# Side-chain requirements of a nanobody against a CRP-like cAMP-binding protein

The starting design is a nanobody that sets its three binding loops (CDRs) and part of its framework against helices and loops of a CRP-like cAMP-binding protein from Hyphomicrobiales. Every structure, gain, loss and tie described here is a computational estimate, not a measurement.

Target sequence: MAEHHDYFLRKLRLGIELSQADRAALVGLCTPVRRVEPRTDLADEGSPRGGLILVLSGWACRYRVLANGNRQITGLLLPGDFSQPFGITPQRWSCSLMALTPATVCELSPRALRSLALAHPTIEDALWLDLYLERDLASELIVSLGRRSASERLACMLCEIYSRLKAVGLVDERSFDLPVTQADLADLLGLSAVHINRSLMDLRRRRLITWHGRRFEILRLRELLDLAQFEPVHSASLLSGTPELAHG

Starting nanobody: QVQLQESGGGLVQAGGSLRLSCAASGRISSMINVGWYRQAPGKERELVATIFSDGRTNYADSVRGRFTIARDNAKNTVYLQMNSLNPEDTAVYYCNALQFNRAELEYLLYWGQGTQVTVSS

Predicted structure:
């Protein structure tokens, strides 16, 4: 049985080695832990906010509802994800948060987290790495909404989810739980439910994926990546600040 | 596939300087971050300095102002300049690098073999 802090610590240790003291200090900030039911709002856009919400297990999302009633999901919160970056926090929620599955969460004081980061350079680096990765996820969604076809958007999102779950140990040989509805995927990708269904059927027909109940599997990763248009330059841009010159 | 090799370690008197190098077989500019860590006998490995792909750096408090991390993408090298060394800096120094492997959609953290730094009083 995984401790409810395990995914959070695995995510922060992705590229930064944390000492036993660092890990203990981080766990000490994650209290109290509470369980939430699926489809429960954790925060309402425009309401006063208390602190950062950390998803310890289960899934949540960030979303907004426009004046015309249309919902846009702006991001998924997977195990180990913060509701917002750790830095300076607005006084009001800029978006709503909702649990998508049964989840456990905790609230962290932004002040306490900032103080911990100042005292522990490894924790600071882990939080900065998290910020860089979150910004890249947001940027990639913009590219999808602006330039990818329905099937390409879906393939890209599935690759993203797979990599994020793999990073925290929630993938077993390209198989993982995908406990979201097609309606959630539609609102995330700016598509109708009919479009999502057609795109899923296309991926199944190409034998790229299976999805039975909650269980999802990527059958042909290279072909799924190619469909998603993961270009070497784009991947390098995600990983570097300097263009690579072609030499050989 | 990134392979990391540290060099530049050795014995130095207190107050002296050393420059560690971490040579990579891959391109450093394609890495998310590169770090230097050290491990003294009987202690956990601890962060010394980090450089991110955009050039941002960070340092452990114990070395801030004395150590400088920098990269040279043309040479595929990250170095750690260590000045004003004291015996408490004695440790095995390791470099690491984080890369996103697009082909497998996974983050990979590579470690070097380590180089010994010994500071005598």
């Amino acid at each position: 049985m995984a401790e409810h802090h395990d995914y959070f610590l695995r995510k922060l240790r992705l590229g930064i080695e944390l000492s036993q003291a660092d890990r203990a200090a981080l766990v000490g900030l994650c209290t109290p832990v509470r369980r939430v039911e699926p489809r429960t709002d954790l925060a309402d856009e425009g309401s006063p906010r208390g602190g950062l919400i950390l998803v310890l297990s289960g899934w949540a999302c960030r979303y907004r509802v426009l004046a015309n009633g249309n919902r846009q999901i702006t991001g998924l919160l997977l195990p180990g994800d913060f509701s917002q970056p750790f830095g300076i926090t607005p006084q009001r929620w800029s978006c709503s948060l909702m649990a998508l599955t049964p989840a456990t969460v905790c609230e962290l004081s932004p002040r306490a987290l900032r103080s911990l980061a100042l005292a522990h350079p490894t924790i600071e680096d882990a939080l900065w790495l998290d910020l860089y990765l979150e910004r890249d996820l947001a940027s990639e969604l913009i590219v999808s909404l602006g330039r990818r076809s329905a099937s390409e958007r879906l393939a890209c999102m599935l690759c993203e989810i797979y990599s994020r779950l793999k990073a925290v140990g929630l993938v077993d040989e390209r198989s993982f739980d995908l406990p979201v509805t097609q309606a959630d995927l539609a609102d995330l990708l700016g598509l109708s439910a009919v479009h999502i269904n057609r795109s899923l059927m296309d991926l199944r027909r190409r034998r790229l994926i299976t999805w039975h109940g909650r269980r999802f599997e990527i059958l042909r990763l290279r072909e799924l990546l190619d469909l998603a248009q993961f270009e070497p330059v784009h991947s390098a841009s995600l990983l570097s600040g300097t263009p690579e010159l072609a030499h050989g | 596939q990134v392979q990391l090799q540290e060099s530049g370690g050795g014995l130095v008197q207190a107050g002296g300087s050393l420059r560690l190098s971490c040579a990579a077989s891959g391109r450093i500019s394609s890495m998310i971050n590169v770090g230097w860590y050290r491990q003294a006998p009987g202690k956990e490995r601890e962060l010394v300095a980090t450089i991110f792909s955009d050039g941002r750096t960070n340092y452990a408090d114990s070395v801030r102002g004395r150590f400088t991390i920098a990269r040279d993408n043309a040479k595929n090298t990250v170095y750690l300049q260590m000045n004003s060394l004291n015996p408490e800096d004695t440790a095995v120094y390791y470099c690491n690098a984080l890369q996103f492997n697009r082909a497998e959609l996974e983050y990979l953290l590579y470690w070097g073999q380590g180089t010994q730094v010994t500071v005598s009083s």

Residues are numbered sequentially along each chain, not by an antibody scheme. The binder's framework residues Y37, R45 and W111 gather around target E17, while CDR2 lies along the helix bearing D125, W128 and Y132. CDR3 stretches from target L14 and G15 to a largely hydrophobic patch around Y162, L221 and F230. Each variant makes one swap in the parent, the best design so far.

## 1. Position 100

The first swap is F to Y at position 100 in CDR3, where the phenylalanine packs against target S163. The variant ranks about level with the parent and is not kept. The added hydroxyl hydrogen-bonds to S163, as does the backbone of binder L105, and the pose shifts. These bonds may only repay the cost of removing polar groups from water.

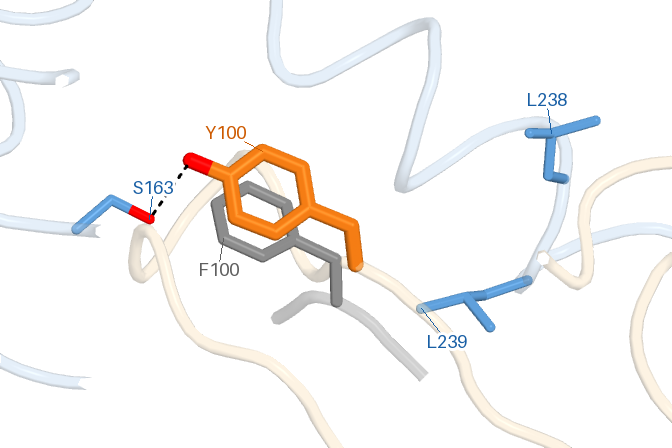
F to Y at position 100 beside target S163, L238 and L239, with the old side chain gray, the new one orange and target residues blue. Each close-up shows one of several predicted models, with close polar atoms joined by dashes; the description keeps to bonds found in a majority of the models.

## 2. Position 103

The alanine replaced in A to E at position 103, also in CDR3, only grazes target L221 and L225. By the model, this variant is more likely to bind, and it becomes the parent. Glutamate makes just as little contact, and binder R102 stops packing on F230. However, CDR1 now engages the target's C-terminal tail: I28 packs on S240, and the backbones of S30 and M31 hydrogen-bond to S237. The benefit therefore seems indirect.

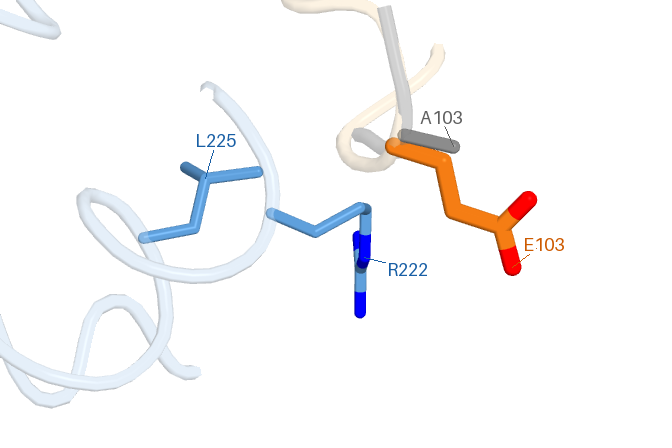
A to E at position 103, with target R222 and L225.

## 3. Position 107

In CDR3, Y to R at position 107 replaces a ring that rests on target L14 and L133. The variant ranks far worse, with no reliable placement on the target. A charged, flexible side chain is probably a poor partner for these leucines.

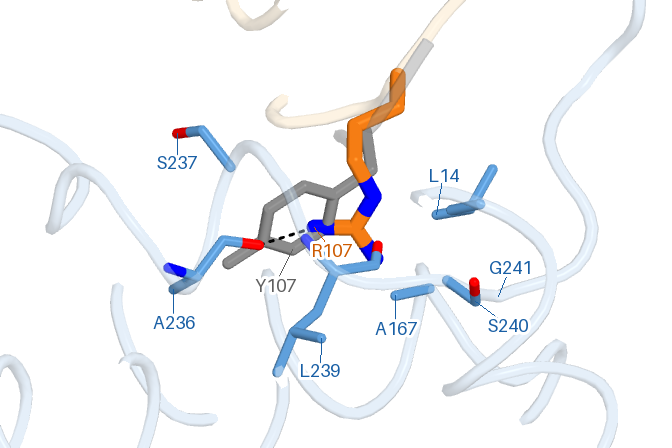
Y to R at position 107, with target L14, A167 and tail residues including S237 and L239.

## 4. Position 28

The swap I to L at position 28 alters a CDR1 residue lying against target S240 and G241. The model finds binding less likely. Leucine holds no consistent contact, the pose moves, and binder S30 and M31 lose their backbone bonds to the tail. Isoleucine branches nearer the backbone, which may help hold the loop in shape.

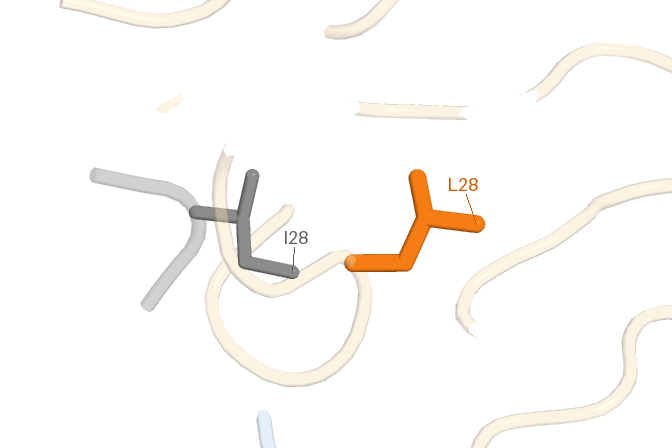
I to L at position 28, with the old binder laid onto the new pose and no target residue close enough to draw.

## 5. Position 53

Binder S53 in CDR2 hydrogen-bonds to the backbone of target A236 and packs on L238. With S to M at position 53, the ranking is essentially unchanged, so the parent stays. Methionine reaches Y132 and S235, but the backbone bonds from binder S30 and M31 to the tail disappear. The new packing plausibly offsets what is lost.

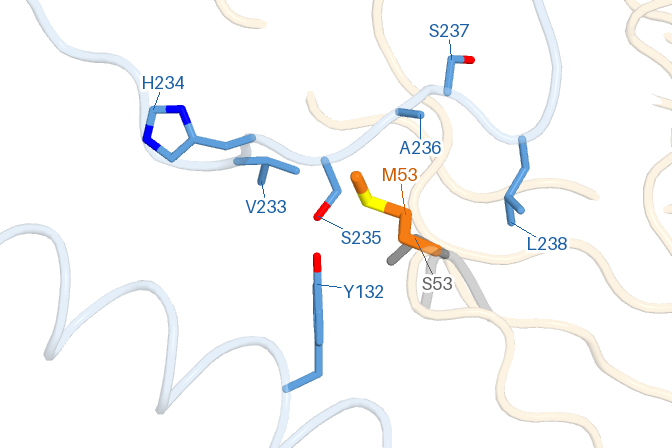
S to M at position 53, with target Y132 and V233 through L238.

## 6. Position 98

Next comes L to R at position 98, a CDR3 site nestled against target L14, G15 and L129. This variant is much less likely to bind, by the model, and has no dependable pose. The likely cause is a long, charged side chain forced into nonpolar surroundings.

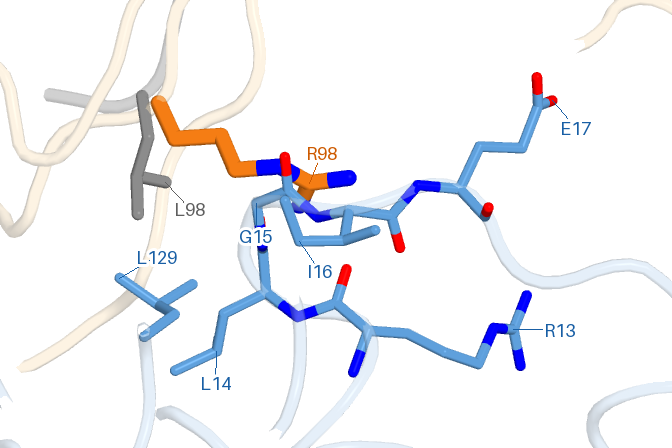
L to R at position 98, laid onto the parent's pose, with target R13 through E17 and L129.

## 7. Position 104

The glutamate removed by E to P at position 104 forms a salt bridge with target R174, while its backbone hydrogen-bonds to K166. The ranking falls steeply, and the complex cannot be placed with confidence. Proline lacks both the charge and the backbone NH, and it constrains CDR3; any of these could be responsible.

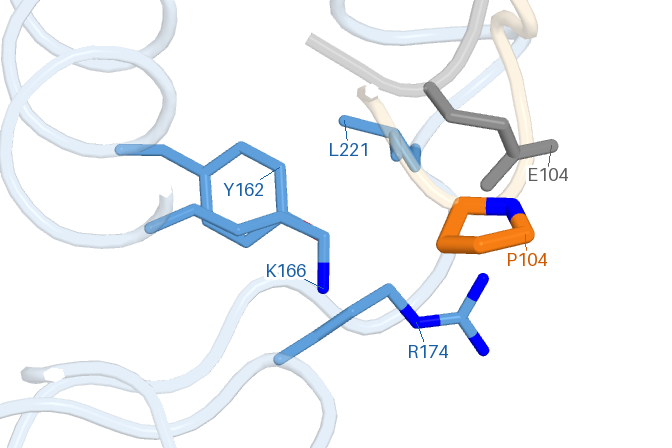
E to P at position 104, with target Y162, K166, R174 and L221.

## 8. Position 107

The tyrosine on target L14 and L133 is changed again, by Y to P at position 107. The result ranks far below the parent, and no trustworthy pose emerges. Proline carries no charge, so the loss of the ring is a likelier common cause than arginine's charge, though backbone strain may contribute here.

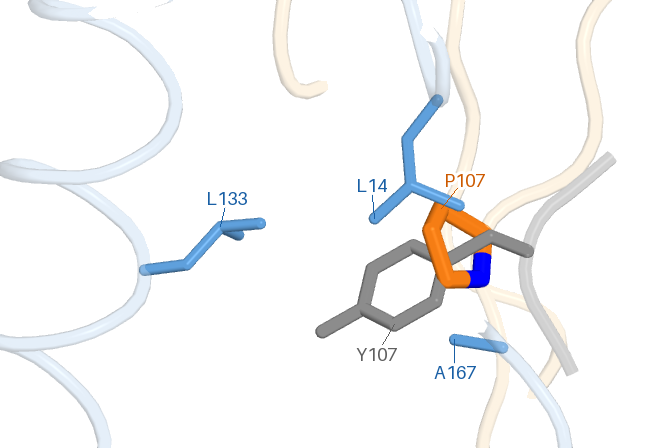
Y to P at position 107, laid onto the parent's pose, with target L14, L133 and A167.

## 9. Position 31

In CDR1, M to P at position 31 affects a residue that packs on target L239 and hydrogen-bonds through its backbone to S237 and L238. Predicted binding becomes far less likely, and the binder's placement is uncertain. Proline cannot donate a backbone hydrogen bond and is short, so it probably disrupts both the pairing and the packing.

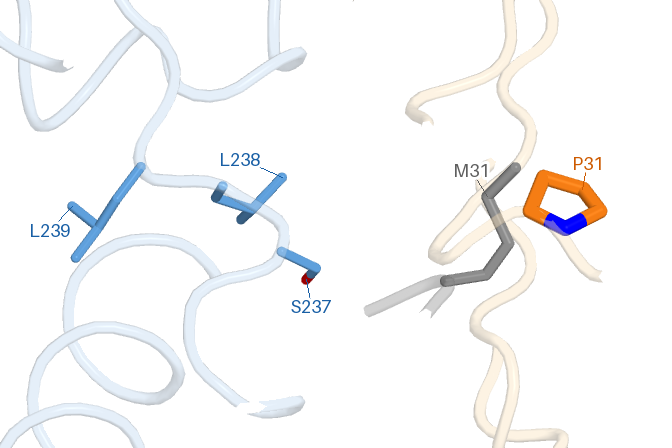
M to P at position 31, with target S237, L238 and L239.

## 10. Position 50

Binder T50 in CDR2 sits against target D125 and hydrogen-bonds to it. The variant with T to W at position 50 ranks much worse and yields no convincing complex. Tryptophan presumably crowds a space suited to a small side chain, while depriving D125 of a hydroxyl partner.

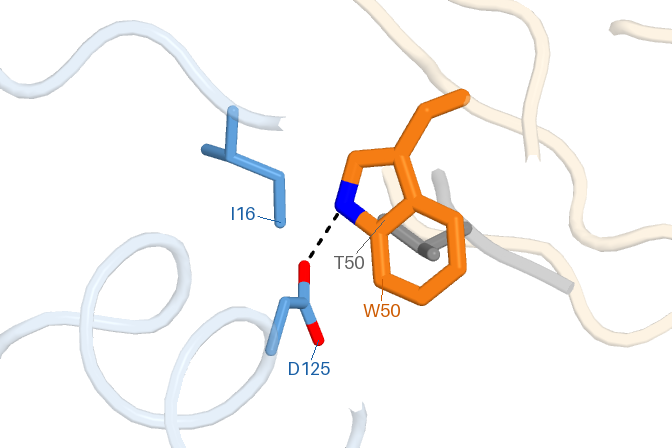
T to W at position 50, with target I16 and D125.

## 11. Position 105

The swap L to D at position 105 changes the CDR3 leucine that packs among target C159, Y162, S163, L221, L225 and F230. By the model, the chance of binding drops sharply, and no pose is well supported. Burying a carboxylate in this mostly hydrophobic pocket would cost its hydration with little in return.

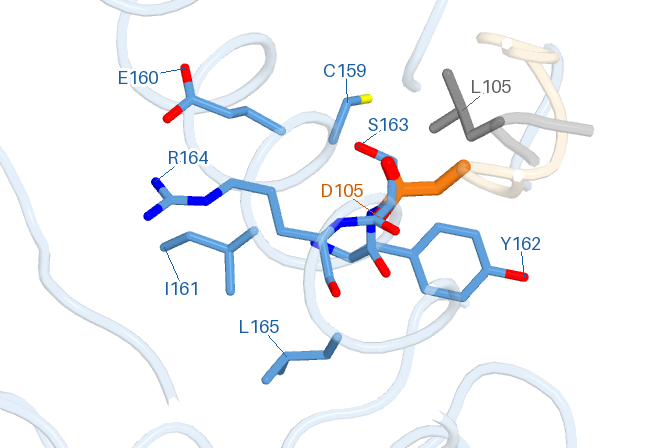
L to D at position 105, laid onto the parent's pose, with target C159 through L165.

## 12. Position 109

Near the end of CDR3, L to I at position 109 reshapes a side chain that touches target G15. This variant ranks far worse than the parent. Isoleucine still touches G15, but binder I28 leaves S240 and G241, and S30 loses its bond to S237. The altered branching may disturb neighbouring CDR1, although the contacts do not explain so large a drop.

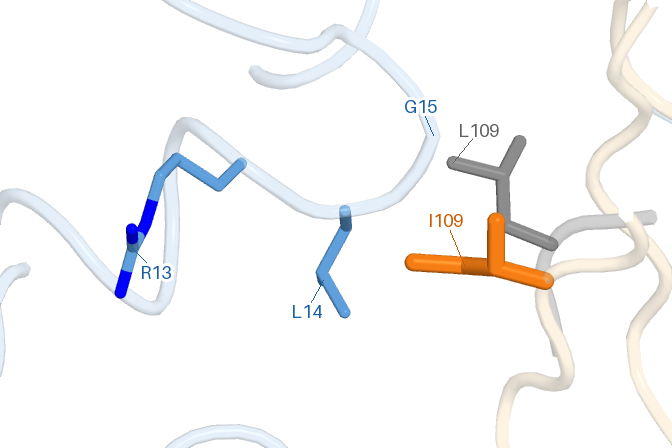
L to I at position 109, with target R13, L14 and G15.

## 13. Position 107

With Y to V at position 107, a compact hydrophobic residue replaces the ring on target L14 and L133. Binding is much less likely in the model, which settles on no credible pose. Taken with arginine and proline, this suggests that the site needs a broad aromatic surface, beyond hydrophobicity alone.

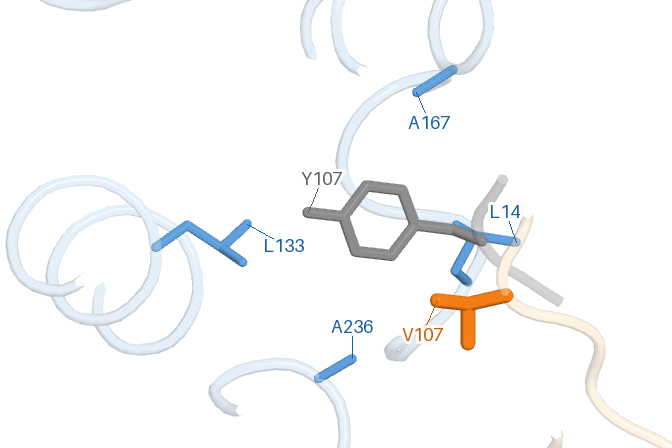
Y to V at position 107, with target L14, L133, A167 and A236.

## 14. Position 54

In CDR2, D to P at position 54 removes an aspartate that packs on target Y132 and hydrogen-bonds to it. The variant ranks better and is carried forward with E103. Proline packs on both W128 and Y132. Binder A24 and V34 gain contact with L239, and F52 with I16, while the S30 bond to S237 and the packing of L105 on S163 are lost. Proline's nonpolar ring probably suits the aromatic surface and may steady the CDR2 turn.

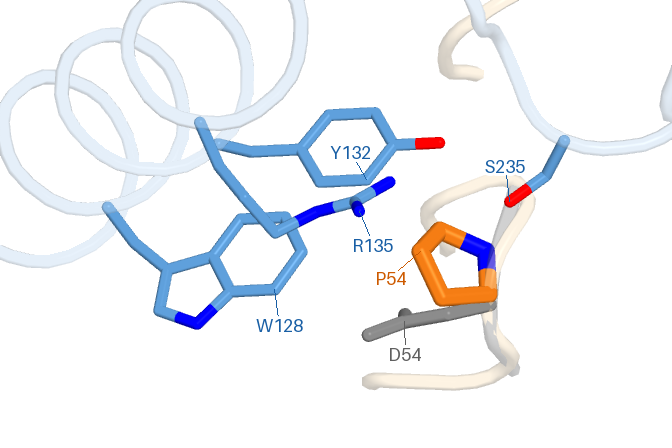
D to P at position 54, with target W128, Y132, R135 and S235.

## 15. Position 54

The swap P to S at position 54 exchanges the ring on target W128 and Y132 for a small polar group. By the model, the variant is far less likely to bind, so proline is retained. Serine hydrogen-bonds to Y132, as aspartate did, but misses W128. Binder F52 and L105 gain packing on Y132 and S163 respectively, while A24 and V34 lose L239 and I28 loses G241. Both polar residues thus trail proline, suggesting that packing and rigidity outweigh this hydrogen bond.

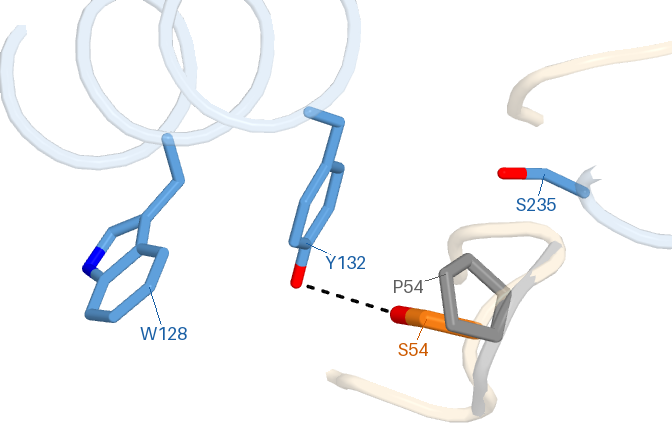
P to S at position 54, with target W128, Y132 and S235.

## The resulting design

The best design carries A to E at position 103 and D to P at position 54. It ranks far better than the start, and its interface is predicted with confidence.

Final nanobody: QVQLQESGGGLVQAGGSLRLSCAASGRISSMINVGWYRQAPGKERELVATIFSPGRTNYADSVRGRFTIARDNAKNTVYLQMNSLNPEDTAVYYCNALQFNREELEYLLYWGQGTQVTVSS

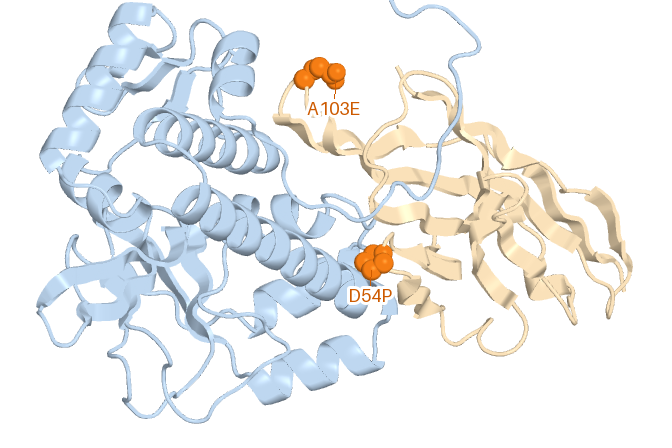
The whole final complex, with the target pale blue, the binder pale orange and the side chains that differ from the start as orange spheres.

## What the target asks of a binder

The predictions favor nonpolar anchors in CDR3: leucine at 98 against target L14 and L129, leucine at 105 in the Y162 pocket, and tyrosine at 107 over L14 and L133. Around them, they favor glutamate at binder position 104, facing R174, and at 103, where its effect appears indirect. In CDR2, they prefer a small hydrogen-bonding residue at 50 for target D125, and proline at 54 against W128 and Y132.

Both improvements bring more contact with the target's tail, which binder I28 and M31 help to hold. The framework contacts around target E17 persist but remain untested, while binder positions 53 and 100 tolerate the swaps tried. The model disfavors charge at 98 or 105, loss of the ring at 107, bulk at 50, proline at 31 or 104, and even exchanges between leucine and isoleucine at 28 or 109.